Tuning an antibody against the transcriptional regulator YjiE

The target is YjiE from Pseudomonadota, possibly just one domain of it: MNFSWLDDFLALDSTGNFSRAAEMRHMTQPAFGRRIKSLEEWIGTELFDRSTHPIRLTVAGEWFRTTATELLEQIAKVPGEARRIAQATSSSLPFAATHALSFTFLPGWLQKFDALTTGGT

The starting binder is an antibody Fv, with heavy and light variable domains: VH: QVQLVQSGAEVKKPGSSVKVSCKASGGSLNDYTVSWVRQAPGQGLEWMGGIYPLFDATNYAQKFQGRVTITADESSAYMELSSLRSEDTAVYYCATGNEEAGEYALGYWGQGTLVTVSS VL: DIQMTQSPSTLSASVGDRVTITCRASQNIDRLLAWYQQKPGKAPNLLIYKDNTLRTGVPSRFSGSGSGTEFTLTISSLQPDDLATYYCQQSLSRYTFGQGTKVEVK

Predicted complex (target, then binder):
Amino acid sequence: MNFSWLDDFLALDSTGNFSRAAEMRHMTQPAFGRRIKSLEEWIGTELFDRSTHPIRLTVAGEWFRTTATELLEQIAKVPGEARRIAQATSSSLPFAATHALSFTFLPGWLQKFDALTTGGT
Amino acid sequence: QVQLVQSGAEVKKPGSSVKVSCKASGGSLNDYTVSWVRQAPGQGLEWMGGIYPLFDATNYAQKFQGRVTITADESSAYMELSSLRSEDTAVYYCATGNEEAGEYALGYWGQGTLVTVSS
Amino acid sequence: DIQMTQSPSTLSASVGDRVTITCRASQNIDRLLAWYQQKPGKAPNLLIYKDNTLRTGVPSRFSGSGSGTEFTLTISSLQPDDLATYYCQQSLSRYTFGQGTKVEVK
């Protein structure tokens, strides 16, 4: 699973339309469609009812909306929480020198979280 | 560019069914909804329904619900209309979105298939 | 279904005239409207989508405007090649077409 699929899900939910959602996500409609397909395959059930127009959520999709929103909120908190913890643990040494060096080499997954919270693709 | 080539003209009796095919070349049908649009002689365009092949998801105009069945694979789409009446005499088009317009409009069209329903 | 009503049904005009065709939706469709041109014996050809975006290759004398429920297609200076029937189509919920407007030589 790719965390950017959560933003894709919410874009389709809010627009009810693949083309409008793809525009919001800054990609082509075919690329966007494949990402939604991949999300639903990973979940193991359909999240969207495509027999309607605008597209609506299934029961599983309604549950997933809440979960996706909560996950994105937690991801958005990660950089601030990590910095707060780092400041608290360095009070006995020159924290800025030691932990500043640690933050200059932030793991790539933290940078990916920041991209996800900004809607980057 | 996608090119859409449809099956040949058909003459049918009332009460029978017709199945029109639409073959894509130069691309895959999975990328966009494939629609079926008909036009009776001297009349306007009428959307019948469509399929988004990636999801195998169909949507039908209320007027045709229960009489139309649309299916597709990667290269071809099919429309079957049952319980034919003389009012179903029309040219039947397949059409899809394109890279530019997506689902906002139908950018690629087949040449049309004349279906004549007469006793 | 969303009903689309075009006016006029038939329009007579001379080459060089400004031509305006109106399309009304039975409900707010935002800007989700397309315009098509159809010549006799041919499939429709997309001119404009999303209200006012010209398809690549469509002459700049064609323009679209409107939003909500009221839309217009304008041909700023009618050419002989523009003699055709024109259709609007909404894309908010399924697709529905207007009844068409035939543009004829006066």

Residues are numbered sequentially along each chain. Every structure and binding effect here is a prediction, and none has been measured.

The site is mostly helical. Heavy-chain Leu54 and Phe55 cover a patch formed by target Phe18, Gly33, Arg34, Ile36 and Lys37, next to a target loop running from Arg50 to His53. Heavy-chain Glu103 and Tyr104 meet target Ser19, Arg20, Glu23 and Gln29, while light-chain Asp30 and Lys50 form salt bridges with target Arg20 and Glu23, respectively. Each design is made from, and compared with, the best so far, called the template.

The first design puts histidine in place of both heavy-chain Tyr32 and Tyr52, and predicted affinity is far lower. The first tyrosine rests against target Gln29 and Pro30, the second against target Phe18. Smaller, more polar rings may cover these surfaces poorly, but the variant cannot be placed reliably, so its contacts are unknown.

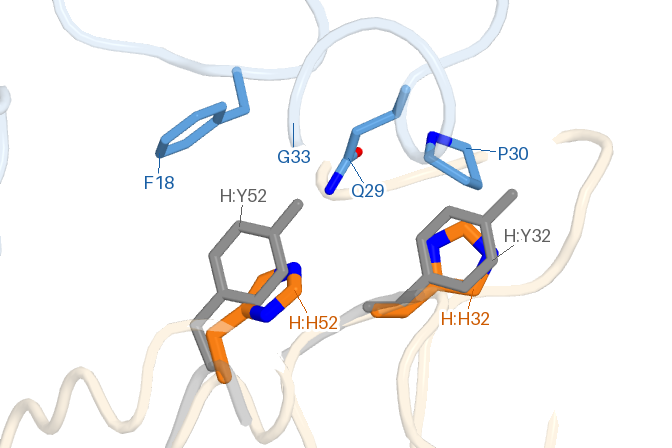
Histidines replacing heavy-chain Tyr32 and Tyr52, laid onto the earlier pose near target Phe18, Gln29, Pro30 and Gly33, with old side chains gray, new ones orange and target residues blue. In every panel, a dashed line is a polar contact in that particular model; a bond that most other predictions lack is treated as absent in the text.

Tryptophan in place of heavy-chain Asp31, with glutamine in place of light-chain Leu32, brings a predicted loss. The original residues lie against target Pro30 and Arg20, respectively. The new pose is too uncertain to show whether added bulk or lost hydrophobic contact matters more.

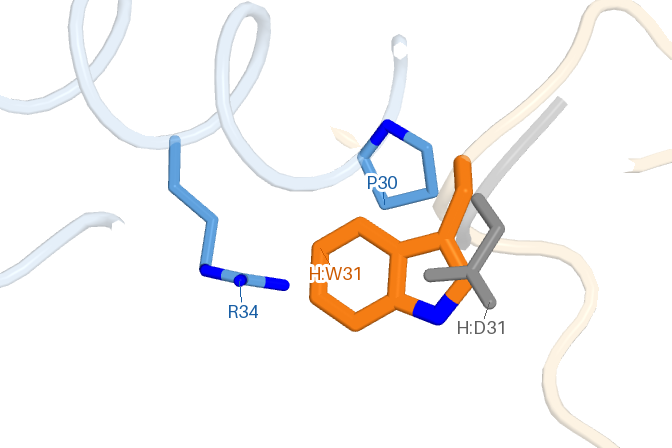
Tryptophan in place of heavy-chain Asp31, with target Pro30 and Arg34.

With leucine in place of heavy-chain Asp31 and arginine in place of light-chain Lys50, predicted affinity is lower. Leucine still touches target Pro30, and arginine keeps the salt bridge to target Glu23, so the contacts leave the loss unexplained.

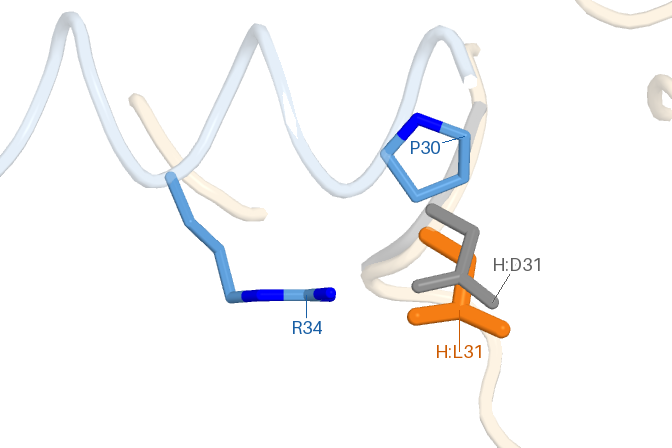
Leucine in place of heavy-chain Asp31, with target Pro30 and Arg34.

Leucine in place of light-chain Arg94 gives a predicted gain. The arginine only grazes target Ser51 and His53, whereas leucine settles against His53. A nonpolar side chain probably suits the face of that ring better than a flexible, charged one. This design becomes the template.

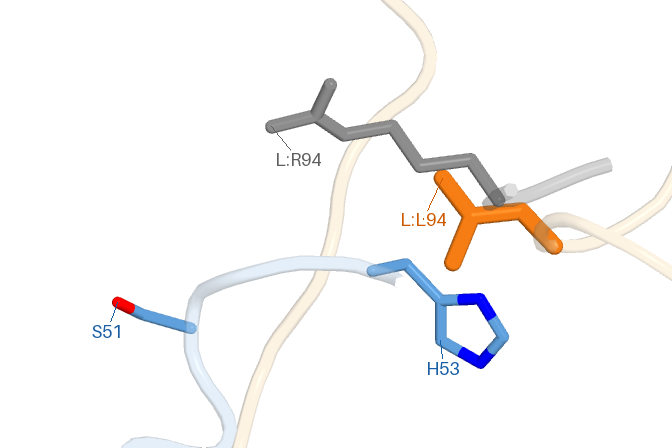
Leucine in place of light-chain Arg94, with target Ser51 and His53.

Next come aspartate in place of heavy-chain Glu103 and tyrosine in place of light-chain Arg31, and predicted affinity is much higher. Aspartate keeps the glutamate's backbone hydrogen bond to target Ser19 and its packing against target Gln29, and adds backbone and side-chain hydrogen bonds to Gln29. The shorter acid may fit that amide better. Tyrosine brushes target Arg20 and Glu23, where arginine had no lasting contact, and heavy-chain Asp31 loses a salt bridge to target Arg34. The pair cannot be separated here, and both enter the template.

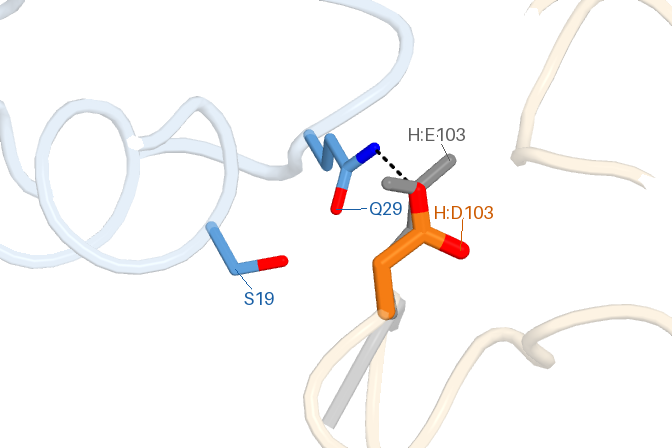
Aspartate in place of heavy-chain Glu103, with target Ser19 and Gln29.

Proline in place of light-chain Leu92, plus isoleucine in place of light-chain Leu94, produces a large predicted loss. Proline reaches target Asn17, where leucine only skimmed target Arg20, but isoleucine lets go of target His53. Heavy-chain Asn59 trades its hydrogen bond to the backbone of target Arg50 for contact with His53. Both new residues restrict the backbone and may reshape the light-chain loop.

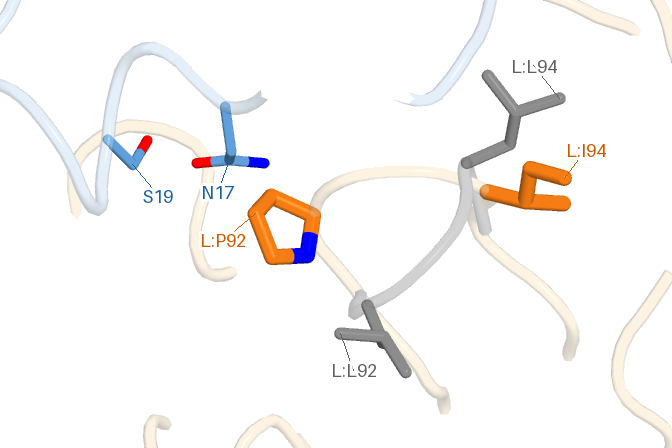
Proline and isoleucine replacing light-chain Leu92 and Leu94, near target Asn17 and Ser19, with the old binder laid onto the new pose.

Arginine in place of light-chain Tyr31 and methionine in place of light-chain Ser93 leave predicted affinity about the same. Arginine gives up the tyrosine's faint contacts, and methionine, like serine, hardly meets target His53. The template stays. Since restoring arginine shows no clear cost here, heavy-chain Asp103 is the likelier source of the earlier large predicted gain.

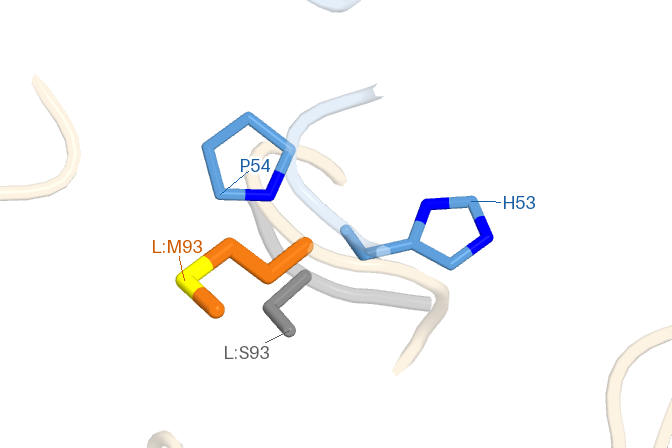
Methionine in place of light-chain Ser93, with target His53 and Pro54.

Predicted affinity is lower with serine in place of heavy-chain Asp103 and histidine in place of light-chain Ser93. Serine preserves the hydrogen bonds to target Ser19 and Gln29 but no longer packs against Gln29, while histidine gains contact with target His53 and Pro54. Hydrogen bonds alone may not replace the aspartate's fit and charge, though either mutation could be responsible.

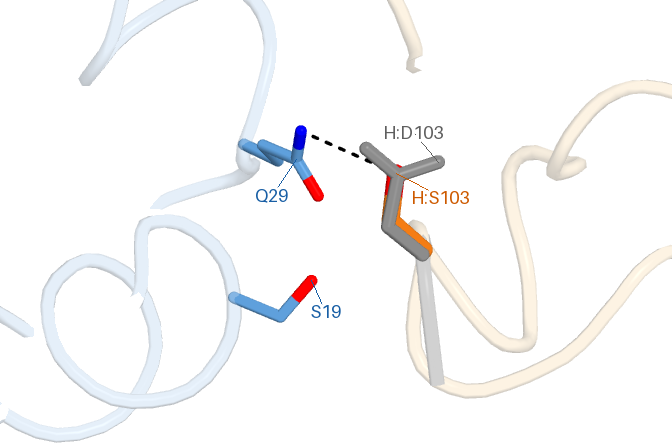
Serine in place of heavy-chain Asp103, with target Ser19 and Gln29.

Phenylalanine in place of heavy-chain Asp31, on its own, is a predicted loss. The ring keeps contact with target Pro30 and reaches target Arg34, but heavy-chain Leu54 loses its own contact with that arginine. Every replacement so far removes a negative charge near Arg34, which may matter even without a steady salt bridge.

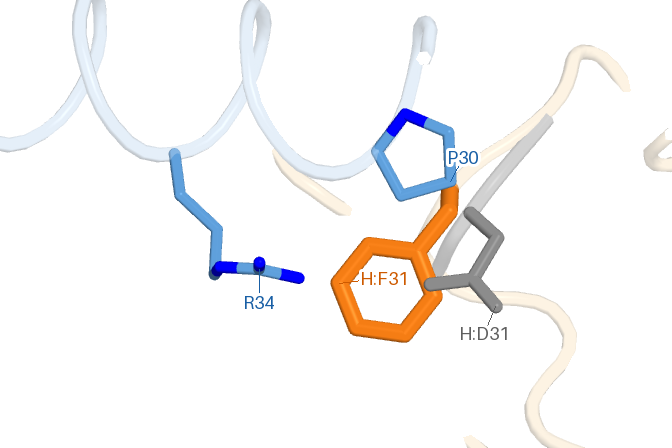
Phenylalanine in place of heavy-chain Asp31, with target Pro30 and Arg34.

Phenylalanine in place of light-chain Leu94 makes no clear difference to predicted affinity. It lies against target Thr52 as well as His53, suggesting that leucine already supplies the useful coverage. The template keeps leucine.

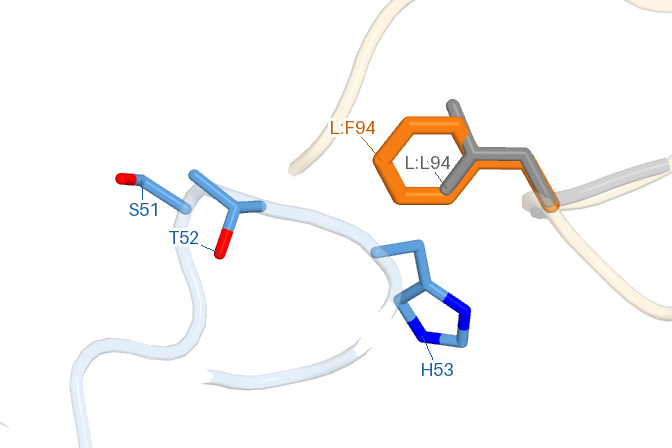
Phenylalanine in place of light-chain Leu94, with target Ser51, Thr52 and His53.

With threonine in place of heavy-chain Asp103 and valine in place of heavy-chain Tyr104, predicted affinity is much lower. Threonine bonds to target Ser19 and touches target Gln29, but the backbone hydrogen bonds and the side-chain bond to Gln29 disappear. Valine scarcely reaches Ser19, whereas tyrosine covers it and target Arg20 and hydrogen-bonds to target Glu23. Heavy-chain Tyr32 also leaves Gln29. Gains elsewhere, including a salt bridge from heavy-chain Asp31 to target Arg34, apparently cannot compensate.

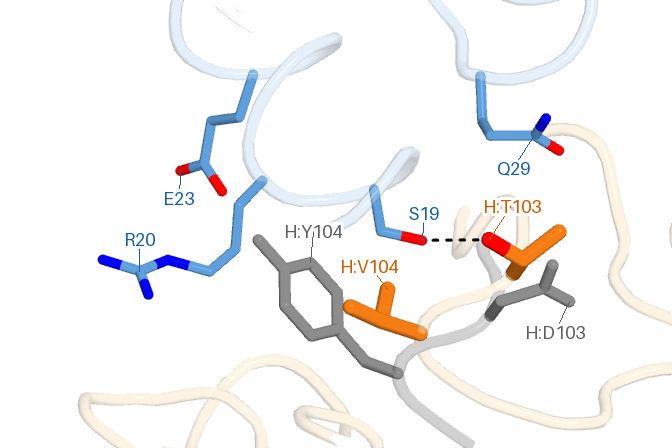
Threonine and valine replacing heavy-chain Asp103 and Tyr104, with target Ser19, Arg20, Glu23 and Gln29.

Tyrosine in place of heavy-chain Leu54 causes a large predicted loss. Like leucine, it sits against target Gly33, Arg34 and Lys37, with a backbone hydrogen bond to Lys37. The contacts do not explain the result, although a rigid ring might fit this helix surface less comfortably.

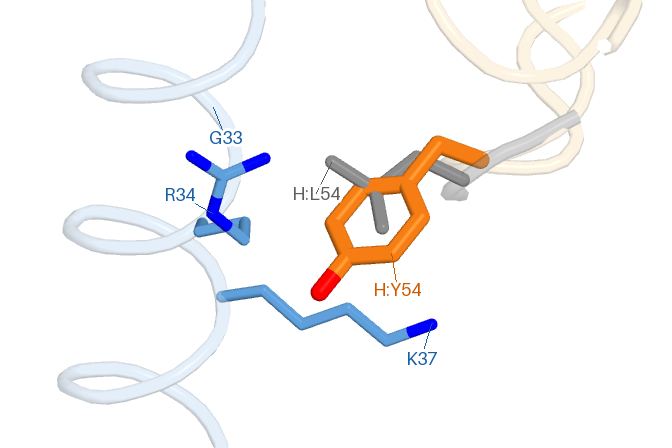
Tyrosine in place of heavy-chain Leu54, with target Gly33, Arg34 and Lys37.

For glycine in place of heavy-chain Asp31 together with phenylalanine in place of heavy-chain Leu54, predicted affinity is lower. Glycine retains only a slight touch on target Gln29 and Pro30. Phenylalanine covers the same residues as leucine but loses the backbone hydrogen bond to target Lys37. This fits a preference for leucine over rings, though the missing aspartate could also account for it.

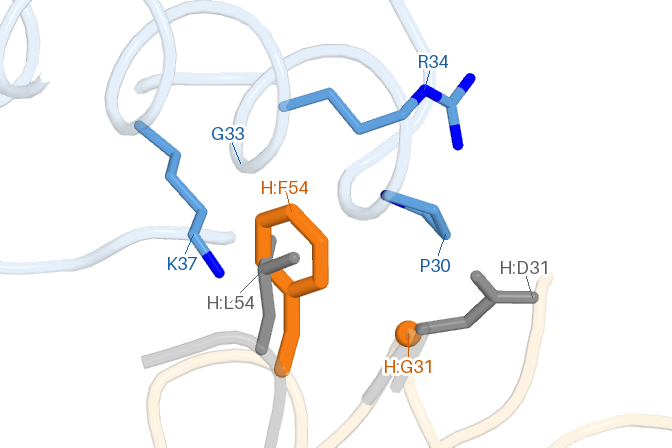
Glycine and phenylalanine replacing heavy-chain Asp31 and Leu54, with target Pro30, Gly33, Arg34 and Lys37.

Methionine in place of light-chain Tyr31 leaves predicted affinity essentially unchanged. The marginal contacts with target Arg20 and Glu23 vanish, so they seem to contribute little. Tyrosine remains in the template.

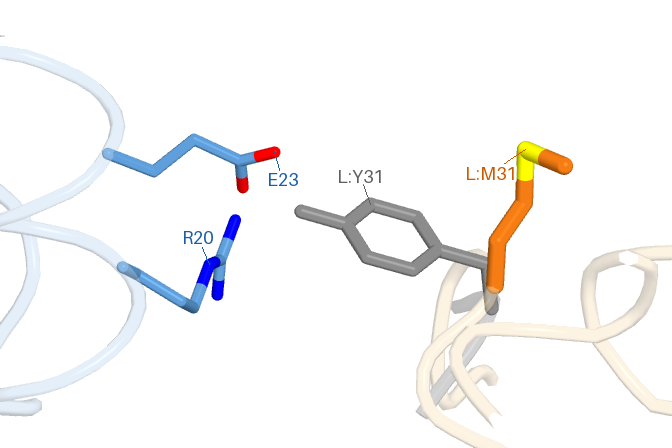
Methionine in place of light-chain Tyr31, with target Arg20 and Glu23.

Asparagine in place of heavy-chain Gly102 and isoleucine in place of light-chain Leu92 yield a predicted gain. Asparagine rests against target Gln29, which glycine hardly reached, while isoleucine drops the leucine's faint contact with target Arg20. Heavy-chain Tyr104 adds a hydrogen bond to the backbone of Arg20. Fuller coverage of Gln29 is a plausible cause, but neither mutation is tested alone. Both join the template.

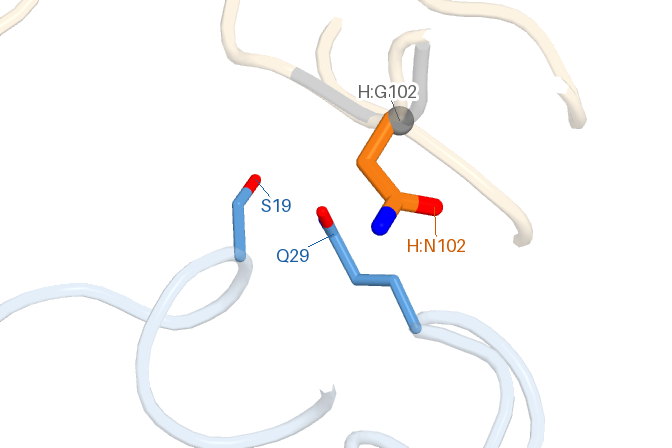
Asparagine in place of heavy-chain Gly102, with target Ser19 and Gln29.

Serine in place of heavy-chain Asn98, with glycine in place of light-chain Leu94, results in lower predicted affinity. Neither residue at heavy-chain position 98 holds onto the target. Glycine loses most of the contact with target His53, and heavy-chain Asn59 again swaps its hydrogen bond to target Arg50 for contact with His53. Removing the leucine is the more visible change, though serine could act indirectly.

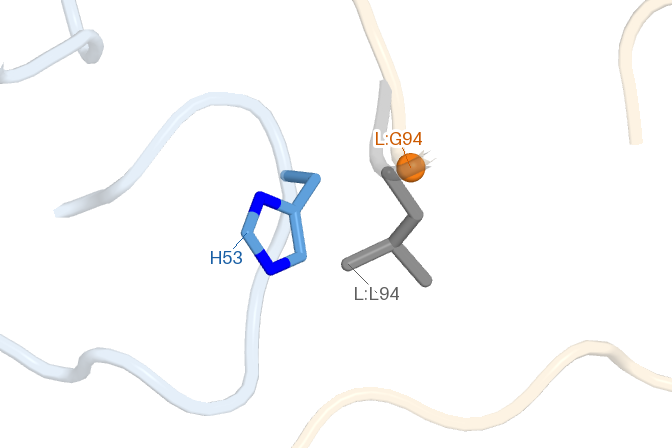
Glycine in place of light-chain Leu94, with target His53.

The best design overall carries heavy-chain Asn102 and Asp103 and light-chain Tyr31, Ile92 and Leu94. Its predicted affinity is far higher than at the start, and its interface is modelled with confidence.

Its sequence is: VH: QVQLVQSGAEVKKPGSSVKVSCKASGGSLNDYTVSWVRQAPGQGLEWMGGIYPLFDATNYAQKFQGRVTITADESSAYMELSSLRSEDTAVYYCATGNEEANDYALGYWGQGTLVTVSS VL: DIQMTQSPSTLSASVGDRVTITCRASQNIDYLLAWYQQKPGKAPNLLIYKDNTLRTGVPSRFSGSGSGTEFTLTISSLQPDDLATYYCQQSISLYTFGQGTKVEVK

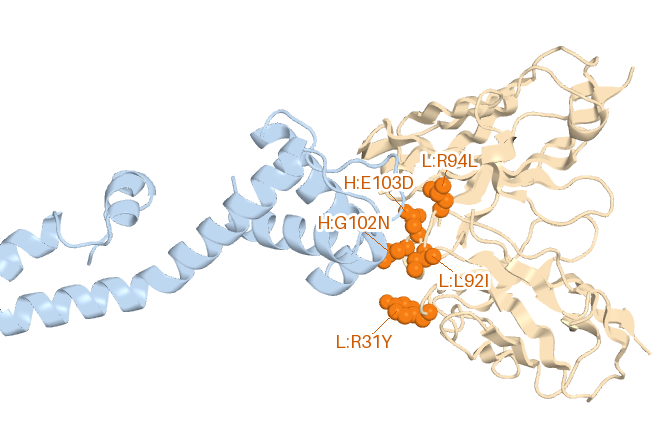
The final complex, with the target pale blue, the binder pale orange and side chains that differ from the start as orange spheres.

The predictions favor close, polar coverage of target Ser19 and Gln29, with a short acid at heavy-chain 103 and asparagine beside it at 102. They favor keeping heavy-chain Tyr104 across target Arg20 and Glu23, supported by the salt bridges from light-chain Asp30 and Lys50, and keeping heavy-chain Tyr32 and Tyr52 around target Gln29, Pro30 and Phe18. Much of this evidence comes from paired mutations.

Single mutations support leucine at heavy-chain 54 against the target helix, aspartate at heavy-chain 31 near target Pro30 and Arg34, and leucine or phenylalanine at light-chain 94 on target His53. Heavy-chain Phe55 makes broad contact but is never varied, while light-chain 31 appears tolerant.

The predictions argue against rings at heavy-chain 31 or 54 and, less directly, against shrinking heavy-chain Tyr104, stripping the side chain from light-chain 94, or combining proline at light-chain 92 with isoleucine at 94. On this surface, touching more target residues does not by itself mean higher predicted affinity.